# Fitting a minibinder to pre-mRNA-splicing factor 38

The site on pre-mRNA-splicing factor 38 from *Emiliania huxleyi* poses a problem of mixed chemistry. Its helices and loops place hydrophobic side chains beside charged ones and exposed backbone, so a binder must cover nonpolar surface without stranding polar groups away from water.

Target sequence: MNLNSMLIENIRSHDYFKGLGELSTFEEVVDQIYYDCTYITPWRPGTHKAQRAAGMCSGLRGVSNAGVPSTAYMLLFKLYTLQLTRNQILRLVTHKDSPYIRAIGLLYLRYVCEPKELWGWYEPYVSDPEMWSQLGEGGERSTLGSFVRRLCTELEWYDTMLPRLPVPVARDIEKKLAE

Starting binder, 63 residues: QRRAANDAFFALTEEEREALKEMQAAGPDEEPFPLYGFTEEEQRIVLELLRRDLRRELARRAQ

A model of the two together, with the target as the first chain:
């Protein structure tokens, strides 16, 4: 999943994630996303340093503070533990009540989907005009479609790395995005 | 392959699989979506947590 092992370990040890063990059903987790998710980043903003502000050349020190996982990624990891079916993933990405639910469904796919199948899942949403704030209140508003386009083309993802796409697949997706 | 990535889920007991399907509200013929992009270690962690959640759910339902 290319999530760094630090993020996974911090998720597993966080009290919020431990409390998610009380949720028994897919529907309860979806409800929790509806109520609790207001932004979509791996780390809670301001809790993990991707780059030192002091400009020190020893930036390869790598060790920032452990950081706090976002609520969104703790819920995403809970969904992986439920081992969603294709129909449940469809229910996430087509969910009508929250762009954050749909965004989590799209992220779910990005980490686990076989690369050849990714475009088939993403194509319906690459021009989705729904406005939302990916970084939450106070952040820049943009379309869900732009979020999907970024998932297709970027590898660096908010101080983490998305799974690499094989070159033939990445090139094919770039062509389709340019249509 | 896709089936190889799911081998650990097929190691669940029948009782665990039934509880998982209820937690998902899944139909009888639905299969888990493969964790294709996960490493073996990540899959092991996920299954460990899943079994813990399933045992908690099964215990709660047995009361």
């Amino acid at each position: 999943m290319n999530l760094n092992s630090m993020l996974i370990e911090n998720i597993r040890s966080h009290d919020y994630f431990k409390g998610l063990g009380e949720l028994s059903t897919f529907e309860e987790v979806v409800d929790q996303i509806y109520y609790d998710c207001t932004y979509i980043t791996p780390w809670r903003p301001g809790t993990h340093k991707a780059q030192r502000a002091a400009g020190m050349c020893s930036g390869l020190r790598g060790v920032s503070n452990a950081g706090v996982p976002s609520t969104a990624y703790m819920l995403l990891f809970k969904l992986y533990t439920l081992q969603l079916t294709r129909n449940q993933i469809l229910r996430l990405v087509t969910h009508k009540d929250s762009p954050y639910i749909r965004a989590i469904g799209l992220l779910y796919l990005r980490y686990v989907c076989e690369p050849k199948e990714l475009w088939g899942w993403y194509e319906p949403y690459v021009s989705d005009p729904e406005m939302w704030s990916q970084l939450g209140e106070g952040g820049e508003r943009s379309t869900l479609g732009s979020f999907v386009r970024r998932l297709c083309t970027e590898l660096e993802w908010y101080d983490t790395m998305l799974p690499r796409l094989p070159v033939p697949v990445a090139r094919d997706i770039e062509k389709k995005l340019a249509e | 392959q896709r089936r190889a990535a799911n081998d650990a889920f097929f190691a669940l007991t029948e009782e665990e699989r039934e509880a998982l399907k209820e937690m998902q509200a899944a139909g009888p013929d639905e299969e888990p979506f493969p964790l294709y992009g996960f490493t073996e270690e990540e899959q092991r962690i996920v299954l460990e947590l899943l079994r813990r959640d399933l045992r908690r759910e099964l215990a709660r339902r047995a009361q």

All structures and effects on binding described here are computed, not measured. Each variant alters the binder and is compared with the working design, the best one so far.

## 1. Positions 42 and 49

Changing glutamate 42 to phenylalanine and leucine 49 to methionine is predicted to reduce binding. Phe42 gains packing against target Leu3, Phe77 and Tyr80 but gives up a hydrogen bond to the target's Met1 backbone, while position 49 loses Phe77. The added nonpolar contact apparently fails to repay the losses.

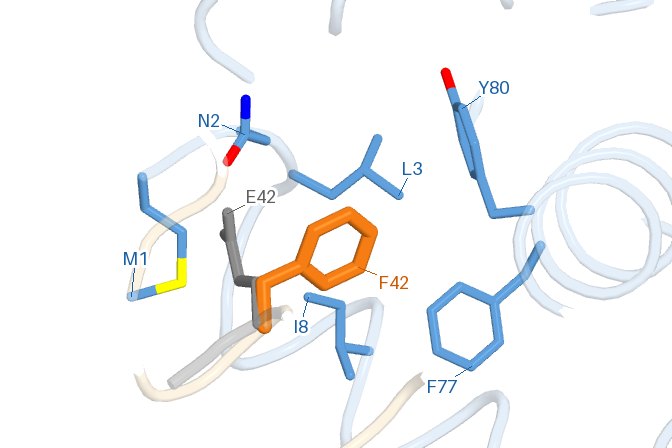
Glutamate 42 to phenylalanine, with the old side chain gray, the new one orange, and target residues including Met1, Ile8 and Phe77 blue. Only one of the repeated predictions is pictured each time, with dashes for its possible hydrogen bonds; the description keeps to bonds found in a majority of the models.

## 2. Positions 24, 30 and 33

If we change glutamine 24 to methionine, glutamate 30 to leucine and phenylalanine 33 to histidine, predicted binding falls sharply. Originally, Gln24 and Glu30 hydrogen-bond to the target, and Phe33 nestles among target Ile89, Leu109, Val112 and Trp121. The variant cannot be placed reliably, so disruption of these contacts is only an inference.

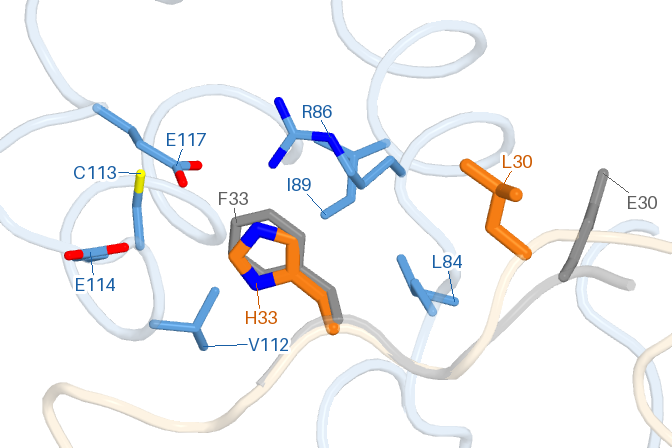
Phenylalanine 33 to histidine and glutamate 30 to leucine, with target Leu84, Ile89 and Val112.

## 3. Positions 30, 32 and 42

The variant with glutamate 30 to arginine, proline 32 to valine and glutamate 42 to histidine is modelled as affinity-neutral and is not kept. Val32 and His42 preserve the old packing, while hydrogen bonds to target Thr85, Asn87 and Met1 disappear. Those bonds seem dispensable here.

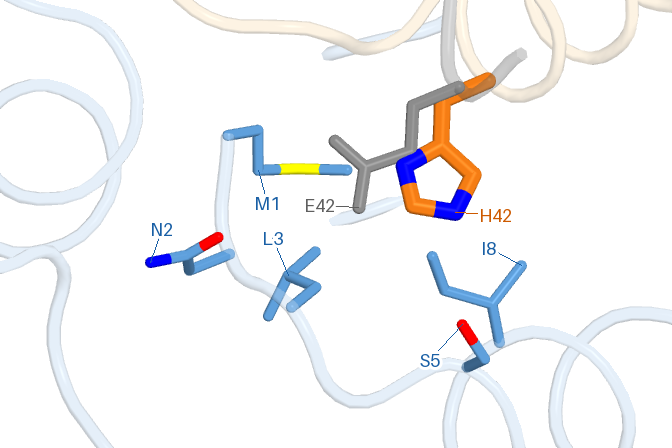
Glutamate 42 to histidine, with target Met1, Leu3 and Ile8.

## 4. Positions 22, 31 and 48

For predicted binding, changing glutamate 22 to isoleucine, glutamate 31 to threonine and glutamate 48 to methionine is inconsequential. Old and new side chains at most graze the target, and the starting design stands.

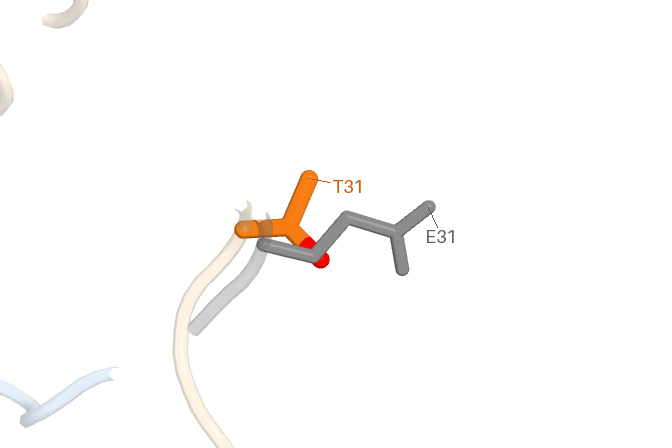
Glutamate 31 to threonine, with no target residue near enough to draw.

## 5. Positions 23, 36 and 53

Changing methionine 23 to glutamine, tyrosine 36 to tryptophan and aspartate 53 to arginine is predicted to enhance binding. Gln23 still meets target Ser24, and Trp36 keeps the backbone hydrogen bond to target Val112 while lying against Glu114 and Pro115.

Arg53 trades a salt bridge with target Lys78 for packing against Ser24 and Leu82 and hydrogen bonds to Thr81. Its longer reach may outweigh the repulsion between like charges, though its contribution is not isolated. All three changes are carried forward.

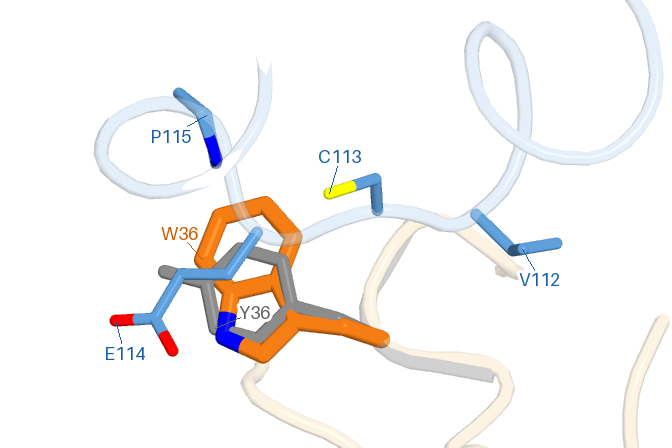
Tyrosine 36 to tryptophan, with target Val112, Glu114 and Pro115.

## 6. Positions 3, 9, 34 and 35

If we change arginine 3 to glutamate, phenylalanine 9 to isoleucine, proline 34 to leucine and leucine 35 to asparagine, predicted binding goes down. Polar Asn35 loses leucine's contact with target Tyr80, and binder Gly37 loses its backbone hydrogen bond to target Val112. Removing proline may also loosen the loop.

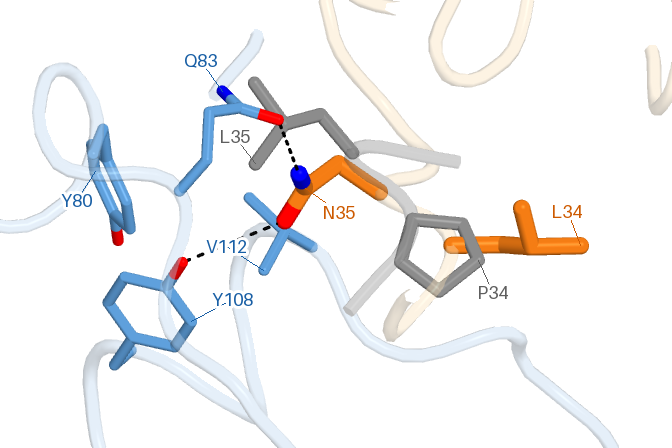
Leucine 35 to asparagine and proline 34 to leucine, with target Tyr80 and Val112.

## 7. Positions 31, 38, 39 and 42

The variant with glutamate 31 to tryptophan, phenylalanine 38 to isoleucine, threonine 39 to proline and glutamate 42 to asparagine is modelled as affinity-reducing. Ile38 misses target Tyr80, which the aromatic ring reached, and binder Gly37 again loses its bond to target Val112. New contacts with target Met1 and Asn2 apparently do not compensate.

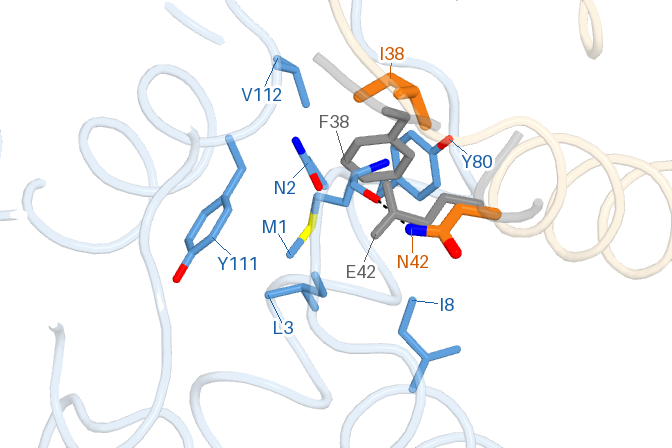
Glutamate 42 to asparagine and phenylalanine 38 to isoleucine, with target Met1, Tyr80 and Val112.

## 8. Positions 30, 46 and 48

For predicted binding, changing glutamate 30 to isoleucine, valine 46 to tyrosine and glutamate 48 to arginine is very harmful. In the working design, Val46 rests against target Phe77 and Glu48 pairs with target Arg12. Crowding by tyrosine and repulsion between arginines are plausible, but there is no dependable structure to check.

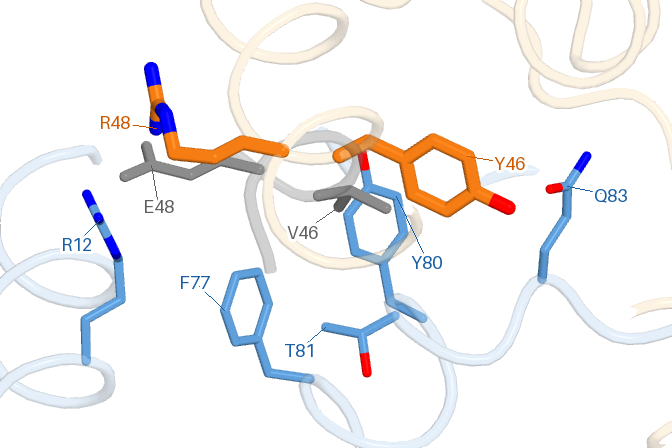
Valine 46 to tyrosine and glutamate 48 to arginine, with target Arg12, Phe77 and Tyr80.

## 9. Positions 24, 33 and 35

Changing glutamine 24 to asparagine, phenylalanine 33 to serine and leucine 35 to isoleucine is predicted to reduce binding greatly. Asn24 and Ser33 retain their hydrogen bonds to the target backbone, but small, polar serine abandons all of phenylalanine's packing. The vacated hydrophobic pocket is the likeliest cause, although Ile35 also loses target Tyr80.

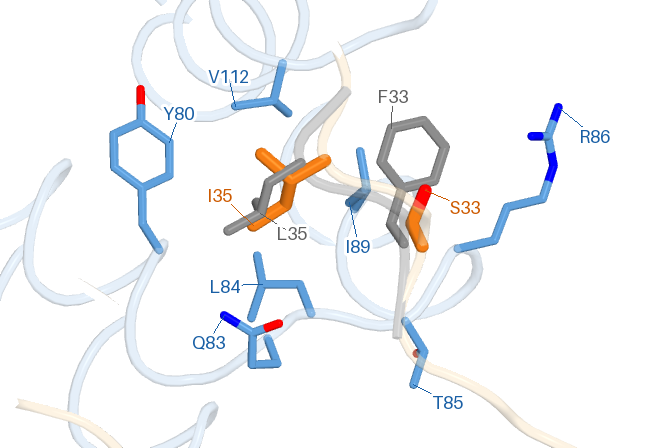
Phenylalanine 33 to serine and leucine 35 to isoleucine, with target Tyr80, Ile89 and Val112.

## 10. Positions 9, 35 and 49

If we change phenylalanine 9 to leucine, leucine 35 to isoleucine and leucine 49 to glutamate, predicted binding drops steeply. Glu49 gains a salt bridge with target Arg12 but loses Phe17, and stripping water from a carboxylate beside target Phe77 is probably costly. Ile35 again misses target Tyr80 and may share the blame.

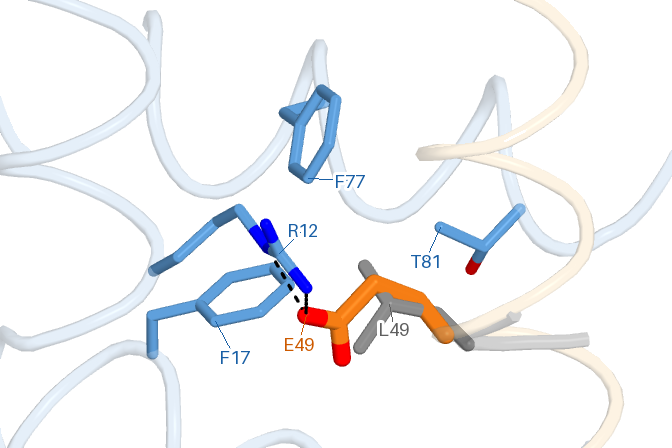
Leucine 49 to glutamate, with target Arg12, Phe17, Phe77 and Thr81.

## 11. Positions 8 and 31

The variant with alanine 8 to proline and glutamate 31 to valine is modelled as affinity-enhancing. These positions only brush target Gln83 and Thr85, respectively, before and after, so the contacts do not explain the gain. Both changes enter the working design.

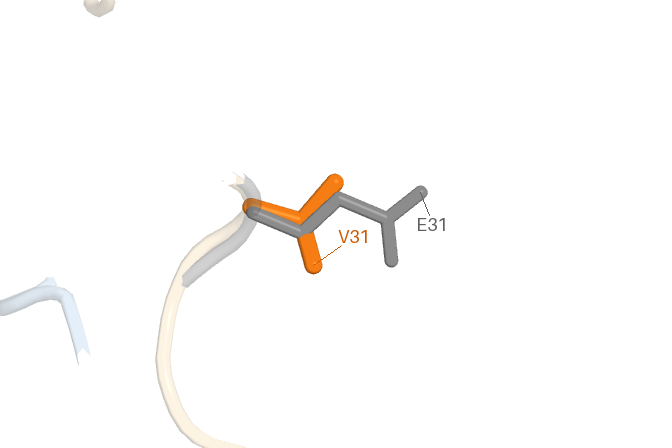
Glutamate 31 to valine, with no target residue within drawing range.

## 12. Positions 8, 36 and 53

For predicted binding, changing proline 8 to arginine, tryptophan 36 to tyrosine and arginine 53 to aspartate is strongly detrimental. Asp53 recovers the salt bridge with target Lys78 but surrenders Ser24, Thr81 and Leu82. Tyr36 keeps the packing that tryptophan had, and Arg8 makes no lasting contact. This supports the value of reach at position 53 without proving it.

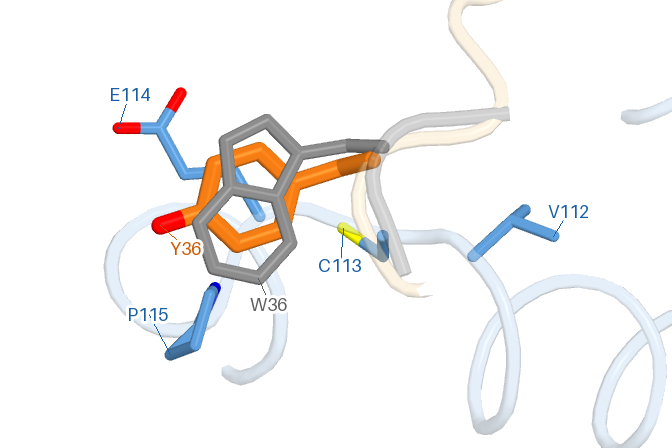
Tryptophan 36 to tyrosine, with target Cys113, Glu114 and Pro115.

## 13. Positions 20 and 33

Changing leucine 20 to histidine and phenylalanine 33 to isoleucine is predicted to leave binding about the same. Ile33 holds target Ile89 and adds Arg86 but loses the rest of the pocket, while His20 hydrogen-bonds to the target's Leu82 backbone. Either a smaller hydrophobic residue suffices or the changes offset each other. Neither is kept.

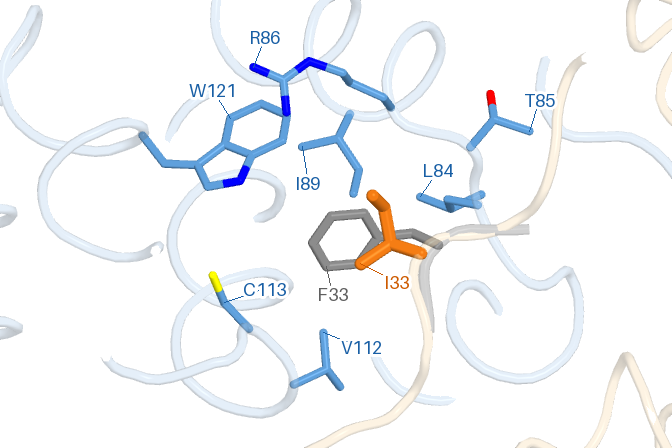
Phenylalanine 33 to isoleucine, with target Arg86, Ile89 and Trp121.

## 14. Positions 26, 31 and 45

If we change alanine 26 to lysine, valine 31 to alanine and isoleucine 45 to leucine, predicted binding falls a long way. Leu45 meets target Arg12 and Phe77 as isoleucine did, and the other two positions are peripheral. Binder Glu48 loses its salt bridge to Arg12, among other indirect losses, but the contacts leave the size of the fall unexplained.

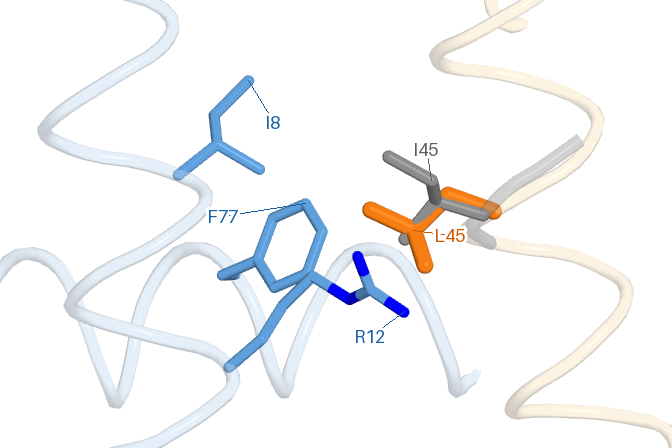
Isoleucine 45 to leucine, with target Ile8, Arg12 and Phe77.

## 15. Positions 39, 50 and 56

The variant with threonine 39 to isoleucine, leucine 50 to phenylalanine and arginine 56 to histidine is modelled as strongly affinity-reducing. Phe50 only skims target Gln83, where leucine packed, and His56 loses arginine's hydrogen bond to the target's Gly21 backbone. Position 39 stays marginal, suggesting that the cost lies along the binder's second helix.

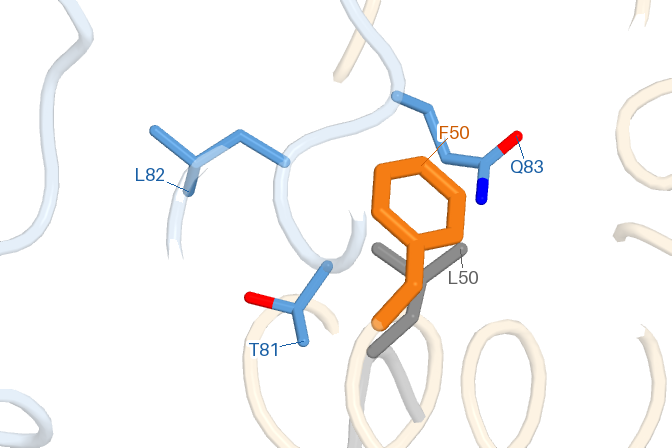
Leucine 50 to phenylalanine, with target Thr81, Leu82 and Gln83.

## 16. Positions 30, 50 and 53

For predicted binding, changing glutamate 30 to alanine, leucine 50 to glutamine and arginine 53 to tyrosine is very damaging. Position 30 has little contact to lose. Tyr53 touches target Gly21 and Thr81 but lacks arginine's hydrogen bond and its packing against Ser24 and Leu82. New hydrogen bonds from Gln50 to target Thr81 and Gln83 do not rescue the variant.

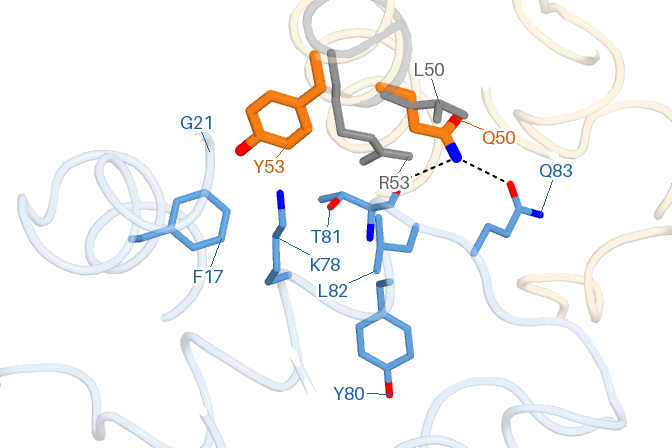
Arginine 53 to tyrosine and leucine 50 to glutamine, with target Gly21, Thr81, Leu82 and Gln83.

## 17. Positions 33 and 42

Changing phenylalanine 33 to aspartate and glutamate 42 to aspartate is predicted to weaken binding greatly. Asp33 pairs with target Arg86 but leaves the hydrophobic pocket unfilled, and the shorter Asp42 loses target Met1. A salt bridge seems a poor substitute for nonpolar packing here.

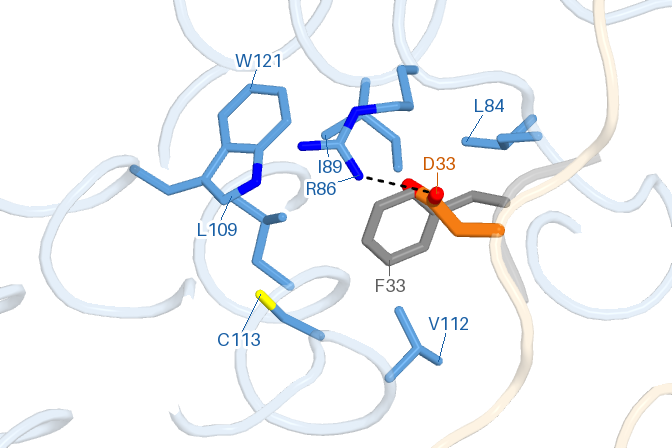
Phenylalanine 33 to aspartate, with target Arg86, Ile89, Leu109 and Trp121.

## 18. Positions 4, 42, 49 and 52

If we change alanine 4 to arginine, glutamate 42 to glutamine, leucine 49 to tyrosine and arginine 52 to alanine, predicted binding goes up. Tyr49 keeps target Phe17 and Thr81, adds Phe77 and Arg12, and hydrogen-bonds to that arginine. A ring with a polar tip plausibly suits this aromatic patch and its charged edge.

Gln42 bonds to the target backbone at Leu3 instead of Met1. Positions 4 and 52 make no lasting contact, though binder Arg2 gains a salt bridge with target Glu114. The credit cannot be divided, and all four changes are kept.

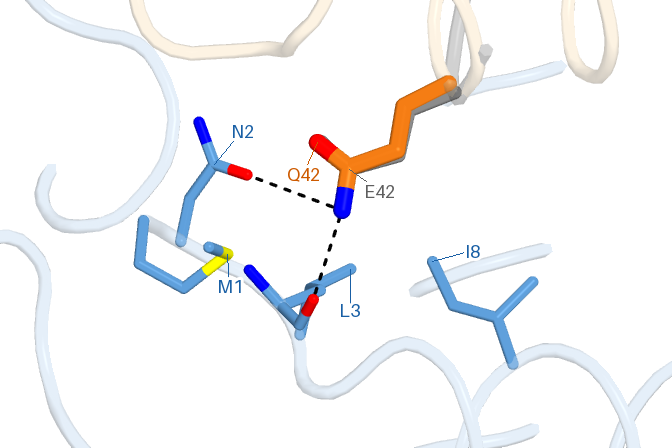
Glutamate 42 to glutamine, with target Met1, Leu3 and Ile8.

## The resulting design

Variant 18, which inherits the changes of variants 5 and 11, is the best overall. Its interface is confidently modelled, and its predicted binding is far better than that of the starting design.

Final sequence: QRRRANDPFFALTEEEREALKEQQAAGPDEVPFPLWGFTEEQQRIVLEYLRARLRRELARRAQ

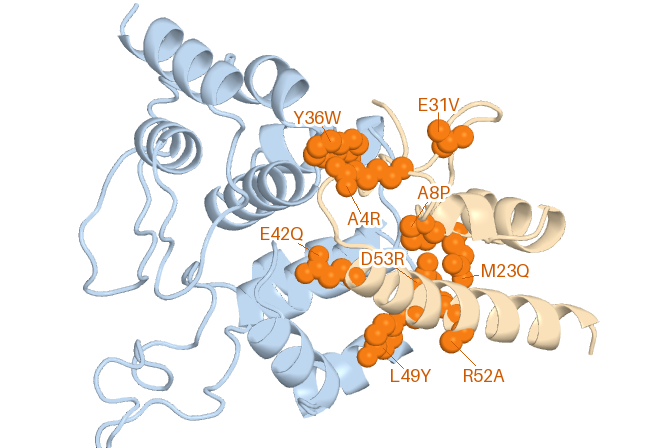
The final complex, with the target pale blue, the binder pale orange and side chains that differ from the start as orange spheres.

## What this target wants

Because every variant combines changes, preferences at single positions remain inferences. In the binder's central loop, the predictions favor a hydrophobic residue at 33, with phenylalanine filling the pocket most fully. They also favor Leu35, Trp36 and Phe38 around target Val112, with backbone hydrogen bonds from positions 33, 36 and 37. On the first helix, the Gln24 amide binds the target backbone.

Along the second helix, they favor Ile45 and compact Val46 against target Phe77, Glu48 and Tyr49 beside target Arg12, leucine at 50 and a long, hydrogen-bonding arginine at 53. Position 42 accommodates glutamine, glutamate or histidine.

The predictions argue against polar or charged residues at 33, a carboxylate at 49, aromatic bulk at 46 or 50, and giving up established packing to gain a salt bridge.